Q: The target is a bacterial stress responsive A/B barrel domain: MIRHMLLVRWKPEFPEAQRQDWLDKVRALPEKIETIRSLSVGADVLDGQRSWDHGLVADFDSLDDVRAYAVHPDHLPLIAISGPNTEAMASVDFTI

The starting antibody Fv is: VH: QVQLVQSGAEVKKPGSSVKVSCKASGGSFRDTPIHWVRQAPGQGLEWMGIIFISPGATYYNQRFKGRVTITADESTSTAYMELSSLRSEDTAVYYCARPGESIALKVTLAVWGQGTLVTVSS VL: DIVMTQTPLSLSVTPGQPASISCRSSQSLVIIFGFKLLHWYLQKPGQSPQLLIYEVSNRASGVPDRFSGSGSGTDFTLKISRVEAEDVGVYYCMQSLLWPYTFGQGTKLEIK

Co-folded model of the target and the binder:
Amino acid sequence: MIRHMLLVRWKPEFPEAQRQDWLDKVRALPEKIETIRSLSVGADVLDGQRSWDHGLVADFDSLDDVRAYAVHPDHLPLIAISGPNTEAMASVDFTI
Amino acid sequence: QVQLVQSGAEVKKPGSSVKVSCKASGGSFRDTPIHWVRQAPGQGLEWMGIIFISPGATYYNQRFKGRVTITADESTSTAYMELSSLRSEDTAVYYCARPGESIALKVTLAVWGQGTLVTVSS
Amino acid sequence: DIVMTQTPLSLSVTPGQPASISCRSSQSLVIIFGFKLLHWYLQKPGQSPQLLIYEVSNRASGVPDRFSGSGSGTDFTLKISRVEAEDVGVYYCMQSLLWPYTFGQGTKLEIK
Repeated sequence: MIRHMLLVRWKPEFPEAQRQDWLDKVRALPEKIETIRSLSVGADVLDGQRSWDHGLVADFDSLDDVRAYAVHPDHLPLIAISGPNTEAMASVDFTI
Repeated sequence: QVQLVQSGAEVKKPGSSVKVSCKASGGSFRDTPIHWVRQAPGQGLEWMGIIFISPGATYYNQRFKGRVTITADESTSTAYMELSSLRSEDTAVYYCARPGESIALKVTLAVWGQGTLVTVSS
Repeated sequence: DIVMTQTPLSLSVTPGQPASISCRSSQSLVIIFGFKLLHWYLQKPGQSPQLLIYEVSNRASGVPDRFSGSGSGTDFTLKISRVEAEDVGVYYCMQSLLWPYTFGQGTKLEIK
């Protein structure tokens, strides 16, 4: 099983309403993409010096399922929104 | 085997609209998006937009904002691209294209239509 | 938008000699979800573009092994080890990291 973790820091000019829309669409992905075993996404609540803006954790049966998720028609548009509007992203994919 | 067959060449006046069709055969029409790309005479390739057939979601290159509409008809396995308010600089060959079937090819434009020449002149 | 810059824009090659085409992106084409988001297309005279190389270095079906691709980050290269008459056309690199997808200006390959 593969766990995908993502941290997102948005550009300051990316509006809060659009950040929330992105979150809502990400949170709905398990209903549309059956290979997602679990997904949690949310805003940071600690607001520390090392804090990012949002975090995502998702689990998949295999690395092939992670790649299928990445190119899924419900996921690709979300990457197109986040790519130009993030200041930074960090991720790790590991076996569990 | 996926194939894309486009409608024939068109001559249009400035200010009018054109609607180019792209009929898909082979593979699943519903499961793979269709992209549109144009090429002005002697120029490079320019991506115009994409339609995800299900659920019908579309995304456009911002430089065409307000002038391009991409649609699809599942019953005929046909996608359409309509460009409005035509100008002489819209003279180009218009292509439809699809990703390939494998996961690796889904990030590509693996299958192309034959192209449709649209000439805009007065 | 990610700008893709090809060099040279024109290339004239004696049959049997090698050719090399460079493509540079305005930002890093990072590997995302294990995908390398740089591809090469060939448009032969009077034809539609056809996929030549995908994910930097993988040959599309039916593409001869004299074609090879390499690179990472912002710098990518297409090589033809021995140019043949059928290789004439315009070569384009394309990034699929972000919409809009963008192409290089094209490199016209001719036989001299």

All structures and outcomes here come from computation, not from experiment.

Numbering each chain sequentially, with H: for heavy, L: for light and no prefix for the target, what does L:Trp99Val do?

A: It comes out far behind in the prediction. This CDR-L3 tryptophan rests against Leu76 and Ala80 on a target helix, and with valine the antibody has no reliably modelled placement. The starting design probably depends on the large ring to cover that nonpolar patch.

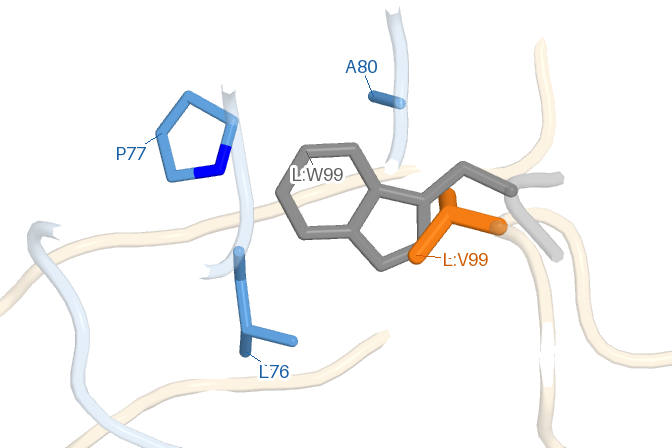
L:Trp99Val is shown with the old side chain gray, the new one orange, and target residues Leu76, Pro77 and Ala80 blue. Each close-up shows one of several predicted models, with close polar atoms joined by dashes; only those that persist from model to model count as bonds in the text.

Q: What about H:Lys106Leu, in CDR-H3?

A: The modelled interface deteriorates sharply. The lysine lies against Val71, presumably through its hydrocarbon stem. Leucine is nonpolar too, but it yields no dependable complex, so the contacts cannot say why it fares so poorly.

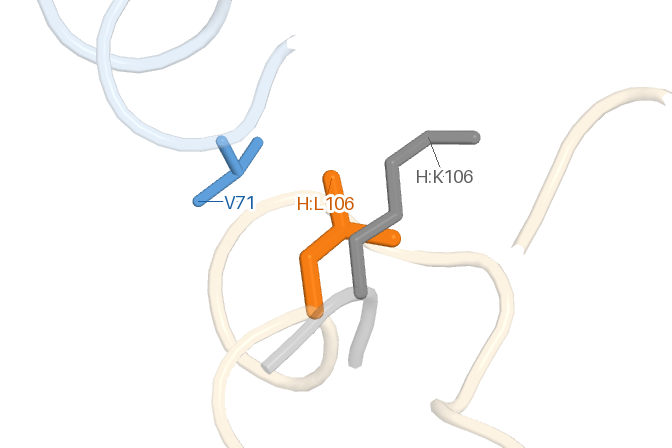
H:Lys106Leu appears beside the target's Val71.

Q: And H:Pro33Asn, in CDR-H1?

A: The prediction is essentially unchanged. Neither residue keeps a consistent contact with the target, which may be why a polar amide can replace the rigid ring. The starting sequence remains the working design.

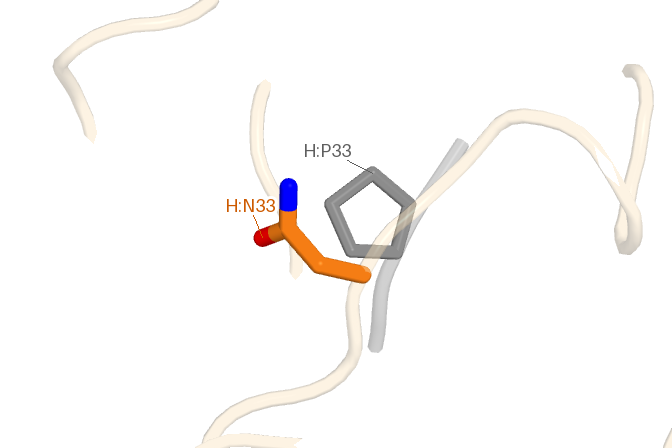
H:Pro33Asn is shown with no target residue near enough to draw.

Q: How does H:Ala57Phe/H:Val107Leu fare?

A: It comes out ahead in the prediction and becomes the working design. In CDR-H2, H:Phe57 reaches Pro77, whereas alanine has no lasting contact. In CDR-H3, valine only grazes Val71, while H:Leu107 settles against both Val71 and Leu76. Nearby, H:Pro55 gains Pro73 and H:Tyr59 loses Pro77. Both larger side chains plausibly bury more nonpolar surface, though their contributions cannot be separated.

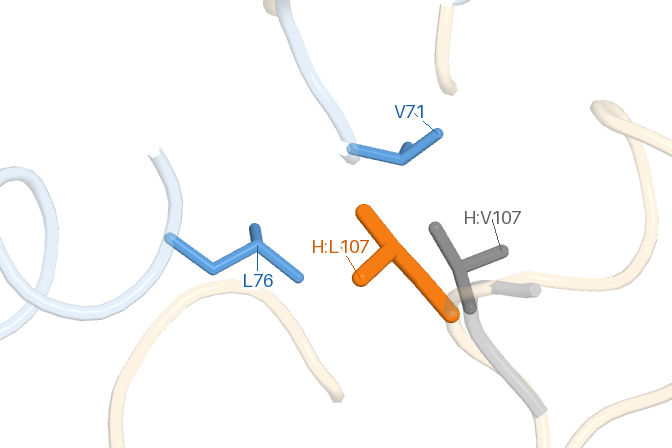
H:Val107Leu is shown with the target's Val71 and Leu76.

Q: From there, what happens with H:Phe57Tyr/L:Phe33Arg?

A: This candidate is predicted to weaken binding greatly, and its placement on the target is uncertain. In the working design, H:Phe57 meets Pro77, while L:Phe33 of CDR-L1 nestles among His4, Val66, Tyr69, Ala70 and His75, its backbone hydrogen-bonded to Arg67. Putting a charge in that largely nonpolar pocket is a likely cost, but the new hydroxyl on H:Tyr57 could also matter.

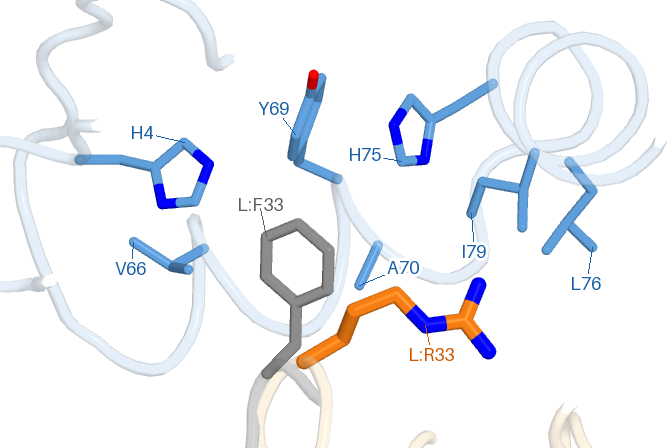
L:Phe33Arg is shown among target residues including His4, Val66, Tyr69, Ala70 and His75.

Q: What does H:Leu107Ile/L:Phe35Tyr give?

A: It falls far behind in the prediction. Isoleucine, branched closer to the backbone, only skims Val71 and gives up leucine's contact with Leu76. H:Ile103 also loses Ala68. In CDR-L1, L:Tyr35 keeps phenylalanine's contacts with Arg67 and Val71 and adds a hydrogen bond to the Arg67 backbone. Poorer CDR-H3 packing seems the likelier cause, although neither mutation is isolated.

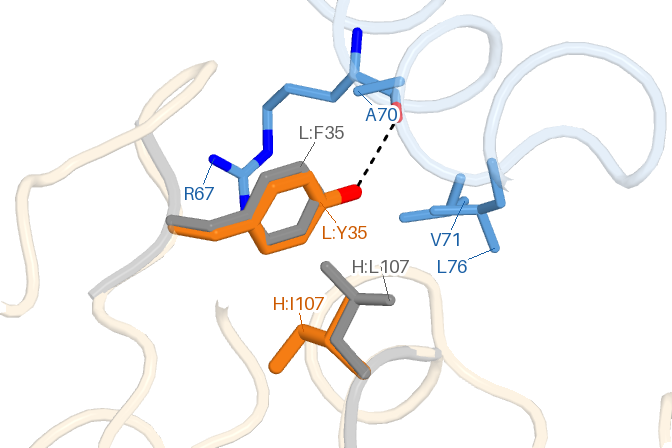
L:Phe35Tyr and H:Leu107Ile appear with the target's Arg67, Ala70, Val71 and Leu76.

Q: How about L:Leu98Gln/L:Trp99Val, both in CDR-L3?

A: It is about level in the prediction and is not carried forward. L:Leu98 sits against Gly83, whereas glutamine just brushes Gly83 and Pro84. Valine retains Ala80 but not tryptophan's contacts with Leu76 and Pro77. H:Pro55 shifts from Pro73 to Pro77, and the salt bridge from L:Glu55 to Arg67 disappears. Valine may be tolerated now because H:Leu107 and H:Phe57 cover Leu76 and Pro77, though the glutamine could play a part.

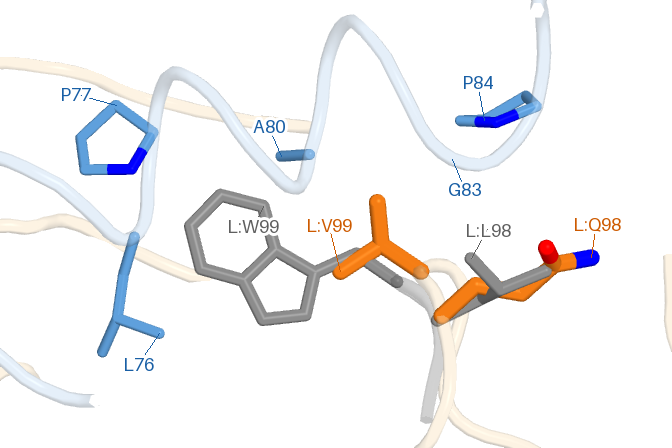
L:Leu98Gln and L:Trp99Val are shown with the target's Leu76, Pro77, Ala80, Gly83 and Pro84.

Q: What is the effect of L:Phe35Trp?

A: The modelled interface deteriorates markedly. Tryptophan touches Arg67 and Val71 just as phenylalanine does, while the backbone of L:Phe33 loses its hydrogen bond to Arg67. The bulkier ring may disturb how the loop sits, but the contacts alone hardly explain so large a drop.

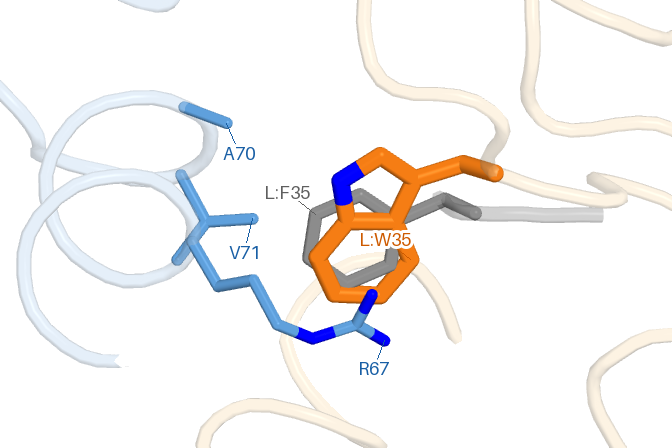
L:Phe35Trp appears next to the target's Arg67, Ala70 and Val71.

Q: And L:Gly34Asp/L:Phe35Trp?

A: Binding is predicted to be much weaker than in the working design. Glycine's faint contact with Arg67 vanishes, and aspartate forms no stable salt bridge in its place. Tryptophan adds Ala70 to Arg67 and Val71, yet the L:Phe33 backbone hydrogen bond is again missing. Since tryptophan is costly by itself, the aspartate's share is unclear.

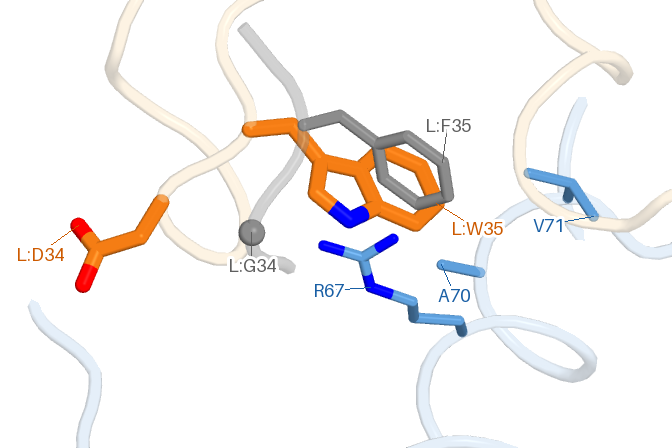
L:Gly34Asp and L:Phe35Trp are shown with the target's Arg67, Ala70 and Val71.

Q: Where does L:Phe35Tyr/L:Trp99Phe land?

A: It roughly ties in the prediction, so the working design stays. Tyrosine again holds Arg67 and Val71 and bonds to the Arg67 backbone. L:Phe99 keeps only Ala80 of tryptophan's partners, H:Phe57 gains Ala80, and H:Pro55 leaves Pro73. Tyrosine thus looks acceptable here, which casts more suspicion on H:Leu107Ile in the earlier pairing.

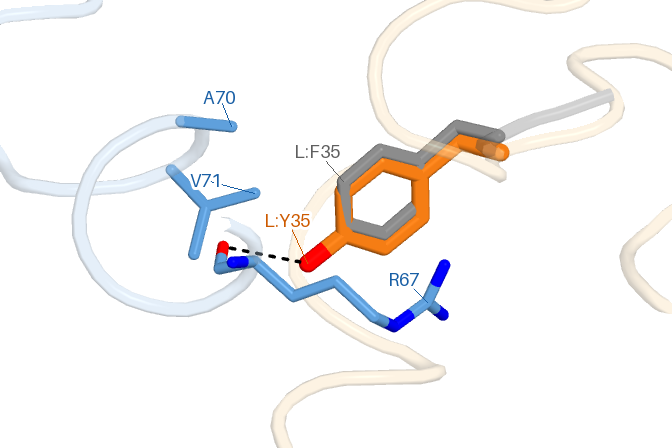
L:Phe35Tyr is drawn alongside the target's Arg67, Ala70 and Val71.

Q: What comes of H:Phe52Leu/L:Phe33Ile?

A: The modelled interface holds about steady, and neither mutation is kept. In CDR-H2, H:Leu52 meets Leu76 and Pro77 where phenylalanine meets Pro73 and Leu76, and L:Trp99 loses Pro77. L:Ile33 still reaches His4, Val66 and Ala70, without Tyr69, His75 or the backbone bond to Arg67. At least in this pairing, the pocket appears to accept a nonpolar side chain that is not aromatic.

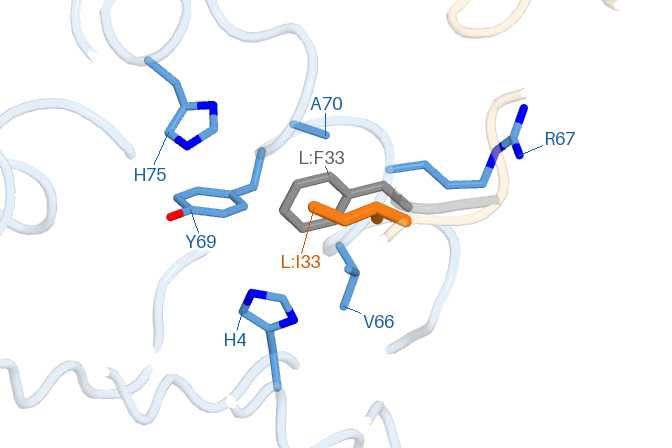
L:Phe33Ile is shown with the target's His4, Val66, Arg67, Tyr69, Ala70 and His75.

Q: What about H:Pro55Ser/L:Trp99Val?

A: This candidate is predicted to strengthen binding and becomes the working design. In CDR-H2, serine gives up proline's contact with Pro73 and lightly touches Pro77. L:Val99 leaves Leu76 and Pro77, keeps Ala80 and gains Pro84, while H:Phe57 extends onto Ala80 and Ile81. H:Phe52 loses Pro73, and L:Glu55 loses its salt bridge to Arg67. The smaller valine may let H:Phe57 lie further along the helix, an option the starting alanine lacks, but the gain belongs to the pair.

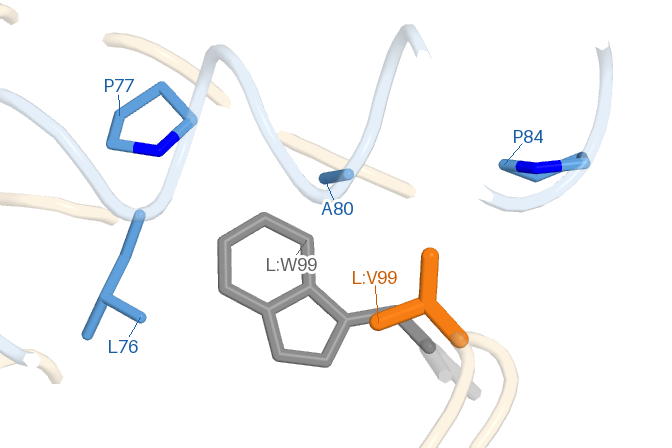
L:Trp99Val appears with the target's Leu76, Pro77, Ala80 and Pro84.

Q: How does L:Ile31Asn, in CDR-L1, compare with that?

A: The modelled interface improves, and the mutation joins the working design. Neither residue has a persistent target contact. L:Phe35 gains Ala70, while the backbones of L:Phe33 and L:Gly34 lose hydrogen bonds to Arg67. An indirect effect on the loop's shape is possible, but the contacts offer no clear explanation.

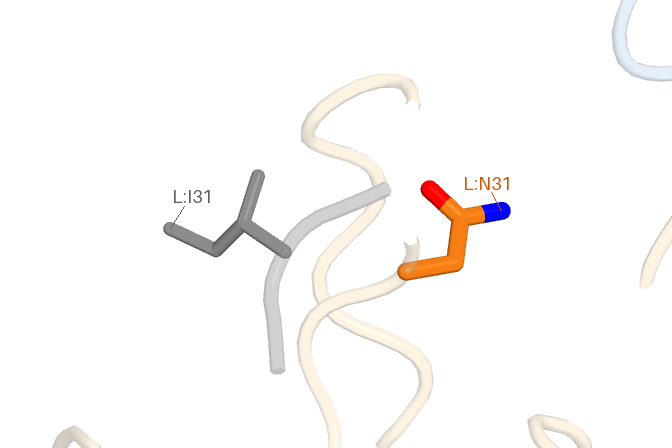
L:Ile31Asn is shown with no target residue within drawing distance.

Q: What does H:Ile103Val do in CDR-H3?

A: Predicted binding is about the same, so isoleucine stays. Both side chains lie against Arg67, Ala68 and Val71, suggesting that the extra carbon contributes little.

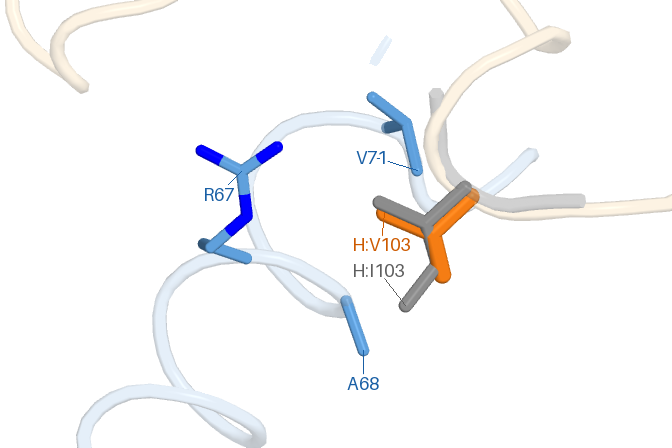
H:Ile103Val is drawn with the target's Arg67, Ala68 and Val71.

Q: And L:Phe33Trp/L:Phe35Glu?

A: It comes out far behind in the prediction, with no trustworthy arrangement of the complex. Tryptophan may overfill the pocket that holds L:Phe33. Glutamate could in principle pair with Arg67, but it removes the ring covering Arg67, Ala70 and Val71. Either mutation, or both, could be responsible.

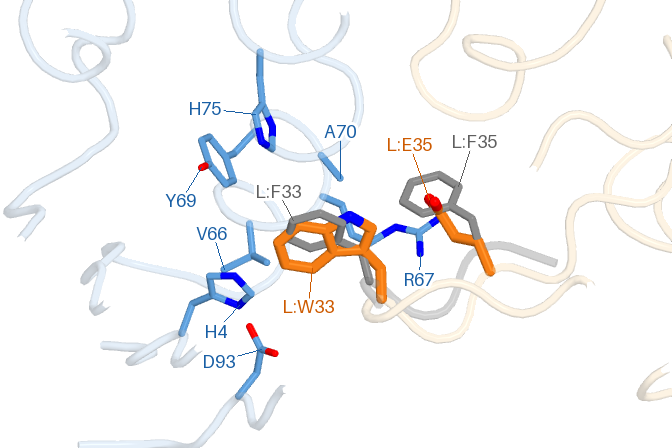
L:Phe33Trp/L:Phe35Glu is laid onto the earlier design's pose, with target residues including His4, Val66, Arg67, Tyr69, Ala70 and His75.

Q: Which design is best overall?

A: The one carrying H:Pro55Ser/H:Ala57Phe/H:Val107Leu/L:Ile31Asn/L:Trp99Val, which is far ahead of the start in the prediction and has a confidently modelled interface. Its sequence is: VH: QVQLVQSGAEVKKPGSSVKVSCKASGGSFRDTPIHWVRQAPGQGLEWMGIIFISSGFTYYNQRFKGRVTITADESTSTAYMELSSLRSEDTAVYYCARPGESIALKLTLAVWGQGTLVTVSS VL: DIVMTQTPLSLSVTPGQPASISCRSSQSLVNIFGFKLLHWYLQKPGQSPQLLIYEVSNRASGVPDRFSGSGSGTDFTLKISRVEAEDVGVYYCMQSLLVPYTFGQGTKLEIK

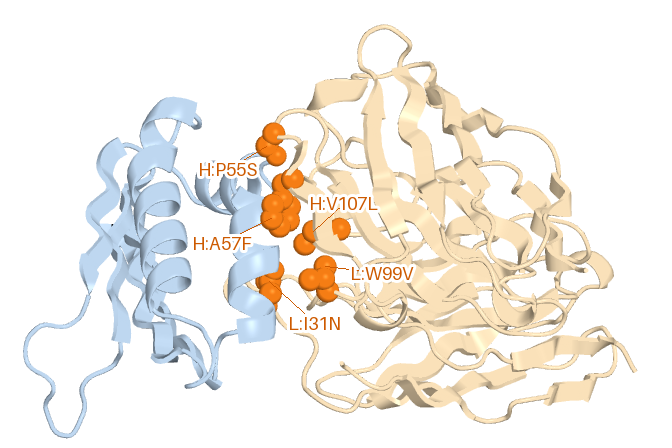
The whole final complex is shown with the target pale blue, the binder pale orange, and side chains that differ from the start as orange spheres.

Q: What does this target want from a binder?

A: The predictions favor nonpolar coverage of its helical face. In CDR-L1, they favor L:Phe33 in the pocket around Val66 and Tyr69, and L:Phe35 over Arg67, Ala70 and Val71. L:Ile33 and L:Tyr35 are each tolerated in one pairing. Alongside, L:Ile32 reaches Leu6 and Met89 on the strands. In CDR-H3, H:Ile103 or H:Val103, H:Lys106 and H:Leu107 gather around Val71. H:Phe52 and H:Phe57 cover Leu76, Pro77, Ala80 and Ile81 between them, with L:Leu98 at Gly83 and L:Val99 at Ala80. Polar H:Ser55 and L:Asn31 suit the margins, and the salt bridge to Arg67 appears dispensable.

The predictions disfavor L:Trp35, H:Leu106, and shrinking L:Trp99 in the starting background. Charged residues in place of L:Phe33 or L:Phe35, along with L:Trp33 and H:Ile107, also look best avoided, though that evidence comes only from paired mutations.